Antibody Fv variants against an AlpA family phage regulatory protein

The target is an AlpA family phage regulatory protein from Pseudomonadota: MHKSGPDAFLLTIDDVLRMTGYRSRSSIYRLMKRSQIPLPIMVGGGRVRWRSGDIEHWLKSLPTQSYG

Starting Fv, with each chain numbered sequentially: VH: EVQLVQSGAEVKKPGESLKISCKGSGYTFTKSSIGWVRQMPGKGLEWMGMINIEEDWRYYSEKFKVQVTISADKSISTAYLQWSSLKASDTAMYYCARGETTGIVVPDYWGQGTLVTVSS VL: DIVMTQTPLSLSVTPGQPASISCRSSQSLEMDDGTSDLHWYLQKPGQSPQLLIYEASNRFSGVPDRFSGSGSGTDFTLKISRVEAEDVGVYYCMQDEDLEETFGQGTKVEIK

In silico complex, binder last:
């Protein structure tokens, strides 16, 4: 697999669940309704997919907690 | 104070186009979604689809996705439901309903409904 | 597709008596936080639907406390502790577990 640049491949919602640790698809749909996750793109047949680079960048930008 | 005001009743013939409107006020329109619900005479509620105003994406029920177009104009806080060619079976009451992106995301406030009658 | 089934479809109640409406989904509506994407609406005669209960058990603003919701997973109940004349209309459950929303068939509540 060739992966170059931020948009190397497209993720299904199941891929996003695995990457975020959510178990329920409804959690991702709620984030979408609340504008709290990168927008997916529409692929043929009305399906939604996420660019892998967008999700990876988003995950890295989430705040990390540090405790002394 | 949240209000959704829909356009008035329509009487149309089969094959005609139609665009009905839903104007939101009393809240931040761009921080919301607008859904559309059909109720055929004497029947229950059927969800047709929605538009997320904040990020401008749409989702349609499979039953309706080739039959209607959902859109919005942020500058006048108005969402639309549109047919390119009406059928007699489109005779129904059509409701719009709001969902906030920062609160309860389900439909909470509803418009008064637009009665569409399609007959020869 | 998630199928929502309400029972009964029609209910005739003496004023002041309790009423109970059941809603069953073909799939679990439970979310990661333990809440359920199940909501209840009332459509009074000649009016638009109005939200009563969201996420199975939370009363929406302005809804009287004689309305209560319960249940989880696939089985949900709306209860009216003492039915009043203003409670007549059609009650719908609705699921919002994915991007598509689905209503139950409706339960017509009348005063006898």

All structures and outcomes here are computed predictions, and none has been measured in the laboratory.

1. Light-chain D33S, in CDR-L1, leaves predicted affinity about the same. The aspartate forms a salt bridge with target R30, whereas serine finds no lasting partner. Light-chain D37 and E55 also pair with R30, so this bridge may be redundant. The starting design remains the incumbent.

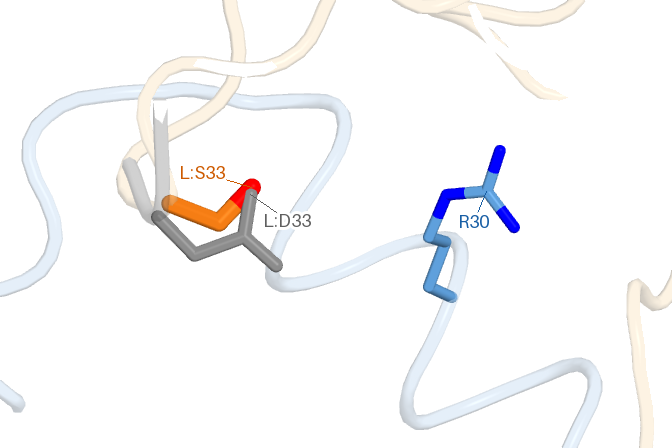
Light-chain D33S beside target R30, with the old side chain gray, the new one orange and the target blue. Here and below, any dashes link polar atoms that lie close in one sampled model; the description keeps to bonds found in a majority of the models.

2. With light-chain D32I, in CDR-L1, the modelled interface deteriorates sharply. The aspartate lies against target Y22, R23 and S24, hydrogen-bonding to S27 and the backbone of R23 and S24. An isoleucine side chain cannot accept such bonds, a likely cause, although the mutant cannot be placed reliably on the target.

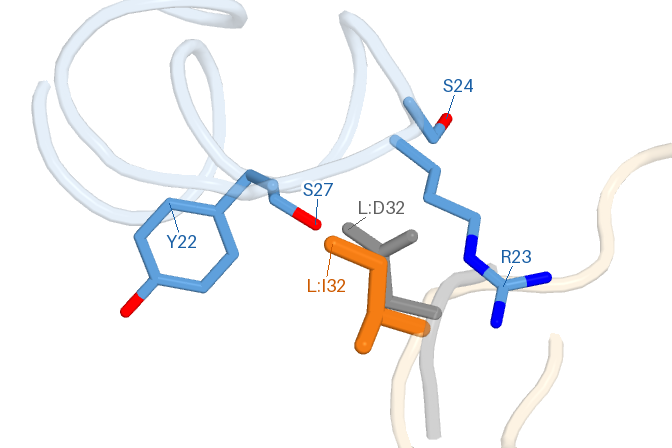
Light-chain D32I with target Y22, R23, S24 and S27.

3. Heavy-chain G103V in CDR-H3 is paired with light-chain D32N in CDR-L1, and predicted affinity decreases greatly. No dependable binding geometry emerges. Neutral asparagine may suit the target backbone at R23 and S24 less well than aspartate, or valine may distort the loop where glycine grazes target R34. The effects cannot be separated.

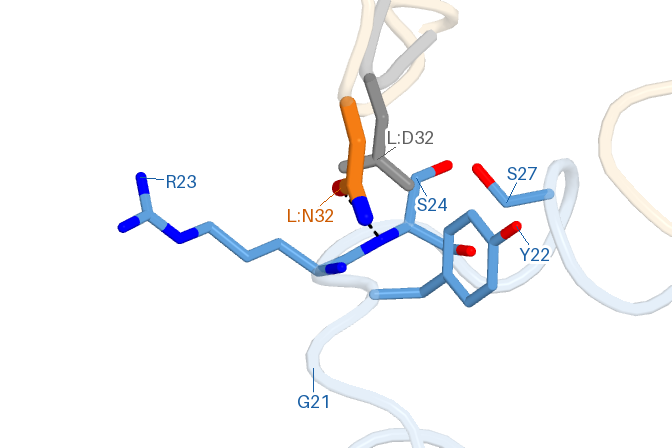
Light-chain D32N with target G21, Y22, R23, S24 and S27.

4. Heavy-chain E55K, in CDR-H2, yields a modelled interface on a par with the incumbent's. Lysine keeps the glutamate's contact with target L39 but loses its hydrogen bond to S35. Heavy-chain N52 now bonds to that serine and heavy-chain W57 engages target P40, which may compensate. The change is not kept.

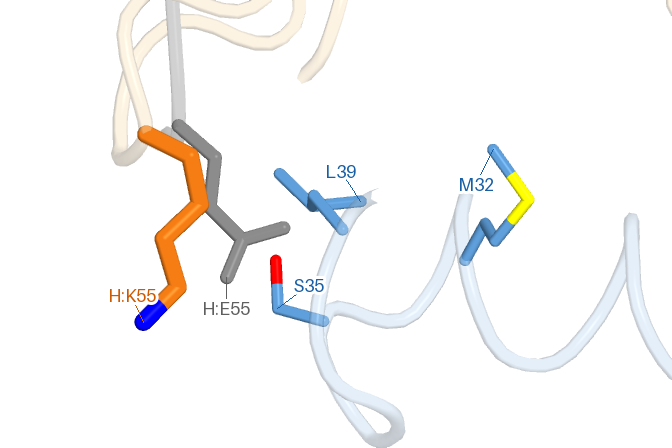
Heavy-chain E55K with target M32, S35 and L39.

5. For heavy-chain N52E, in CDR-H2, predicted affinity decreases. The asparagine only brushes target M32, K33 and S35, and the mutant's placement is too uncertain to read new contacts. A longer, charged side chain may fit poorly in these partly nonpolar surroundings.

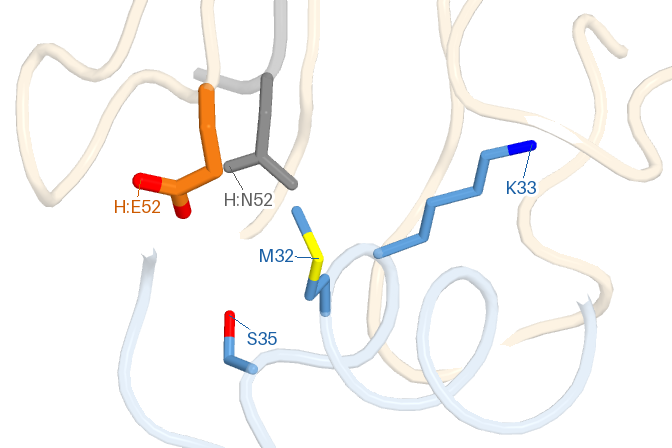
Heavy-chain N52E with target M32, K33 and S35.

6. Light-chain E30Q, in CDR-L1, makes no appreciable difference to predicted affinity. Glutamate skims target S24 and glutamine skims S24 and S26, so the charge seems to contribute little. The incumbent stands.

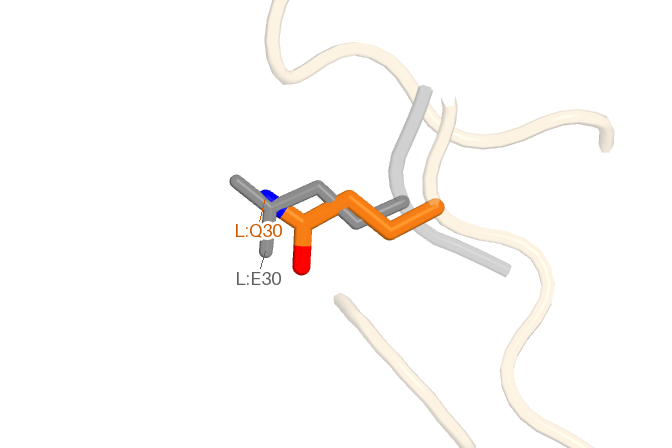
Light-chain E30Q, with no target residue near enough to draw.

7. With light-chain E97A, in CDR-L3, the modelled interface improves. Glutamate rests against target S26, whereas alanine hydrogen-bonds to it through the backbone. The backbones of light-chain E30 and D96 also gain bonds to target S24 and K33 respectively, although light-chain D98 leaves target Y29. A smaller side chain plausibly lets the loops settle closer. This mutant becomes the incumbent.

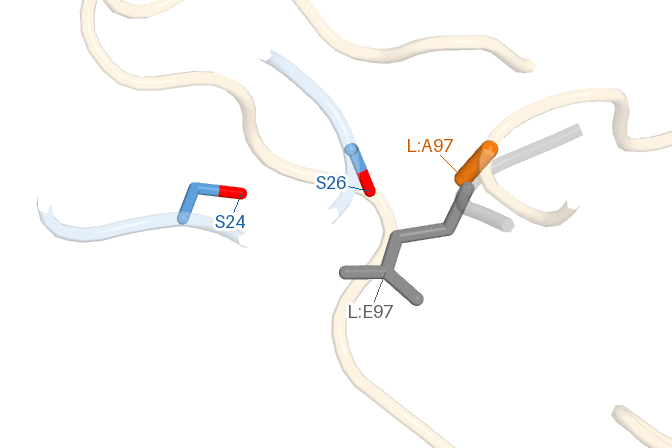
Light-chain E97A with target S24 and S26.

8. Light-chain E30D shortens a CDR-L1 side chain, and predicted affinity holds steady. Both residues bond to target S24 through their backbone, which probably explains the indifference to length. Glutamate stays.

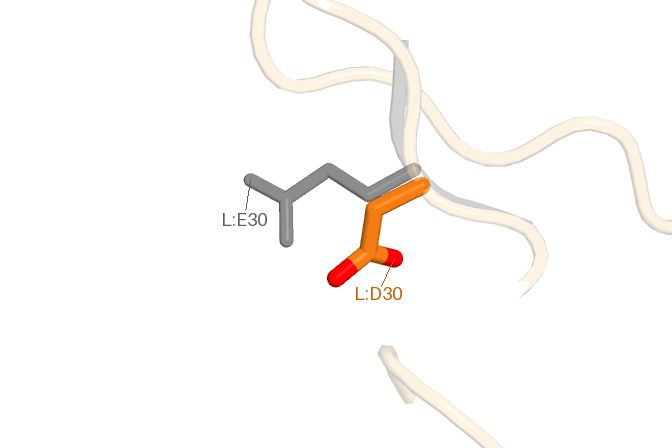
Light-chain E30D, with no target residue within drawing range.

9. After heavy-chain T101I, in CDR-H3, the modelled interface is neither better nor worse. Isoleucine leans on target R34 as threonine does, suggesting that the hydroxyl is dispensable. A hydrogen bond to target S35 passes from heavy-chain E55 to heavy-chain N52. The incumbent is retained.

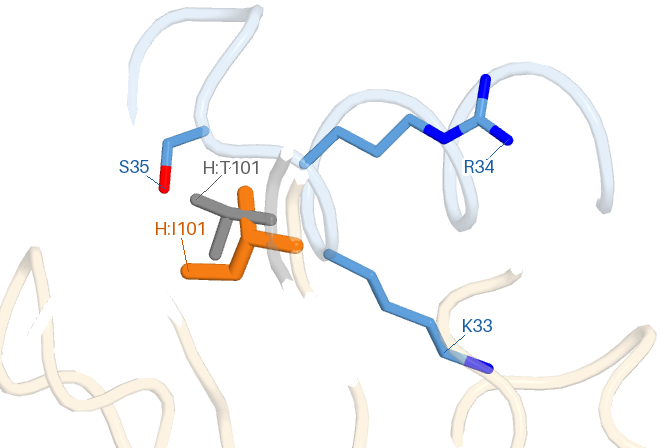
Heavy-chain T101I with target K33, R34 and S35.

10. Heavy-chain N52L in CDR-H2 is paired with light-chain E55F in CDR-L2, and predicted affinity increases greatly. Leucine replaces a loosely engaged asparagine and nestles against target L39, while phenylalanine trades a salt bridge with target R30 for packing against it. Heavy-chain W57 gains contact with target P40, and heavy-chain Y59 with target V48, as heavy-chain E54 releases target S35. Better nonpolar packing is a plausible cause, but neither change can be credited alone. Both pass into the new incumbent.

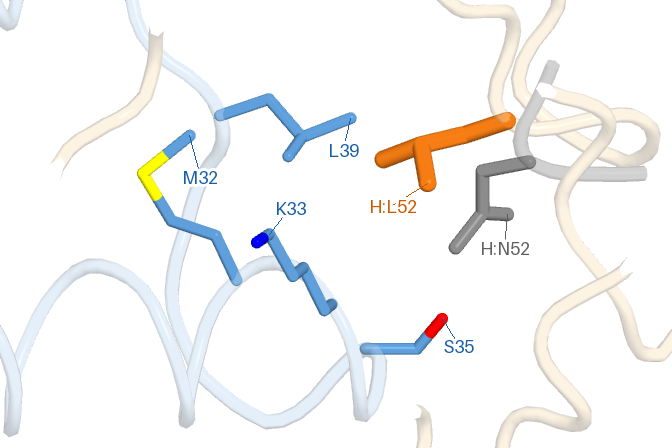
Heavy-chain N52L with target M32, K33, S35 and L39.

11. Heavy-chain I104L, in CDR-H3, leaves predicted affinity essentially unchanged. Isoleucine makes glancing contact with target R30 and R34, and leucine only with R34. The backbone of heavy-chain V105 loses its bond to R30 at no evident cost. The change is set aside.

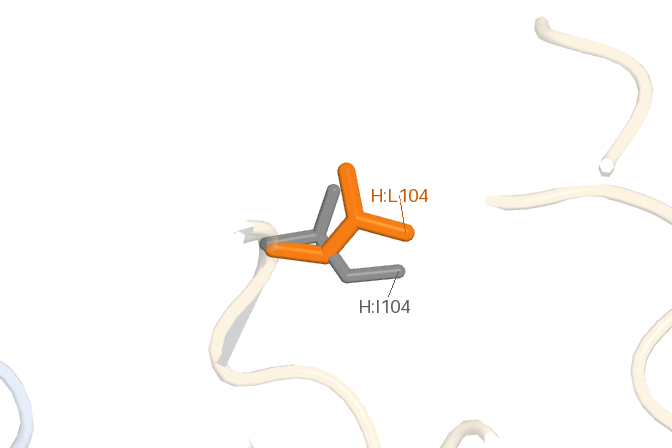
Heavy-chain I104L, with no target residue close enough to show.

12. With light-chain H39E, in CDR-L1, the modelled interface stays level. Histidine sits at the fringe of target R30, and glutamate makes no stable contact despite its complementary charge. Light-chain D96 loses its salt bridge to R30, and hydrogen bonds to target R30 and S26 disappear. The contacts do not explain why this is tolerated. Histidine stays.

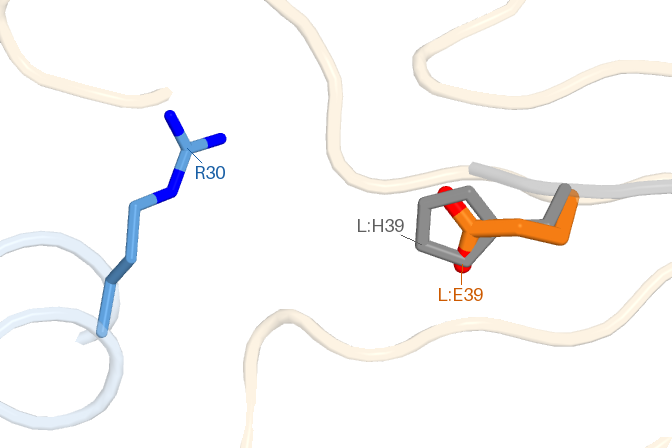
Light-chain H39E with target R30.

13. Light-chain L99V, in CDR-L3, decreases predicted affinity. Leucine spans target Y29, M32 and V48, but valine reaches only Y29, and the salt bridge from light-chain E101 to target K33 is lost. This hydrophobic patch appears to need the longer side chain.

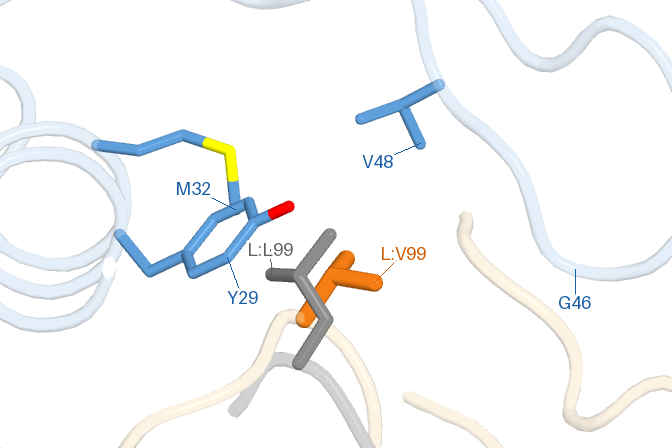
Light-chain L99V with target Y29, M32, G46 and V48.

14. When heavy-chain V105E in CDR-H3 accompanies light-chain D96T in CDR-L3, the modelled interface deteriorates. Glutamate preserves valine's packing against target K33 and R34 and adds a salt bridge to R34, but loses the backbone bond to R30. Threonine gives up aspartate's bridges to target R30 and K33. The new charge pair may not repay these losses, though neither change is tested alone.

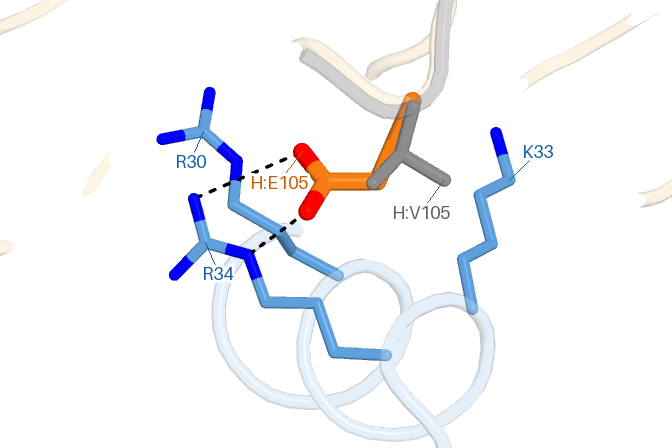
Heavy-chain V105E with target R30, K33 and R34.

15. Heavy-chain W57I in CDR-H2 is combined with heavy-chain T101Y in CDR-H3, and predicted affinity decreases steeply. Tryptophan covers target M32, L39 and P40 and hydrogen-bonds to the P40 backbone, whereas isoleucine retains only L39. Tyrosine scarcely reaches target R34, where threonine rests. Heavy-chain L52 and Y59 also lose target L39 and V48 respectively. Removing the broad indole ring is a likely cause, but the tyrosine may contribute.

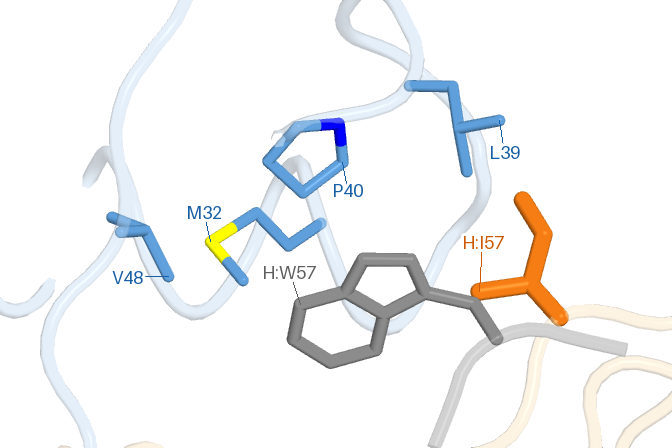
Heavy-chain W57I with target M32, L39, P40 and V48.

16. With light-chain D37L, in CDR-L1, the modelled interface improves. Aspartate hydrogen-bonds to target S26 and pairs with R30, while leucine only grazes them. Light-chain F55 also leaves R30, and light-chain D96 loses its bridge to target K33. In return, light-chain D32 gains packing against target S24, and light-chain A97 regains its backbone bond to S26. The loops may seat better, though the contacts do not fully explain the gain. The change is kept.

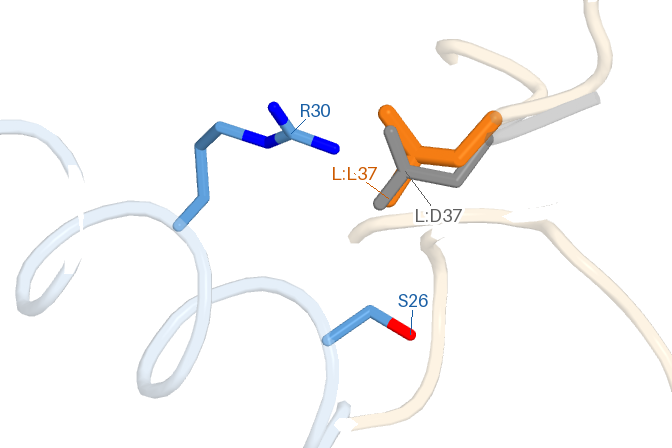
Light-chain D37L with target S26 and R30.

The best design is mutant 16, which carries heavy-chain N52L and light-chain D37L, E55F and E97A. Its interface is modelled with confidence, and its predicted affinity is far higher than that of the start.

Final Fv: VH: EVQLVQSGAEVKKPGESLKISCKGSGYTFTKSSIGWVRQMPGKGLEWMGMILIEEDWRYYSEKFKVQVTISADKSISTAYLQWSSLKASDTAMYYCARGETTGIVVPDYWGQGTLVTVSS VL: DIVMTQTPLSLSVTPGQPASISCRSSQSLEMDDGTSLLHWYLQKPGQSPQLLIYFASNRFSGVPDRFSGSGSGTDFTLKISRVEAEDVGVYYCMQDADLEETFGQGTKVEIK

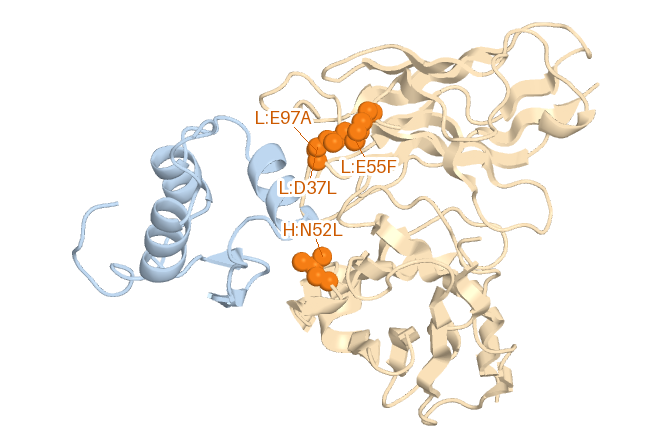
The whole final complex, with the target pale blue, the binder pale orange and side chains that differ from the start as orange spheres.

The predictions favor nonpolar coverage of target Y29, M32, L39, P40, M42 and V48. Light-chain L99 supplies reach that valine lacks, and the aromatic heavy-chain W57 and Y59 combine packing with hydrogen bonds to the target backbone. Heavy-chain L52 adds to this surface, although the evidence for it and for W57 comes from paired changes. Against target Y22, R23, S24 and S27, the predictions favor aspartate at light-chain position 32, with a small residue at light-chain position 97 whose backbone can meet target S26.

Along the basic face formed by target R30, K33 and R34, the favored design keeps the acidic light-chain D96 and E101, with packing from heavy-chain T101 and V105. More acid around R30 brings no predicted benefit: light-chain position 33 tolerates serine, position 37 prefers leucine and position 39 gains nothing from glutamate. The changes to avoid are replacing light-chain D32, shortening light-chain L99, placing glutamate at heavy-chain position 52 and, less certainly, removing the ring of heavy-chain W57 or the charge of light-chain D96.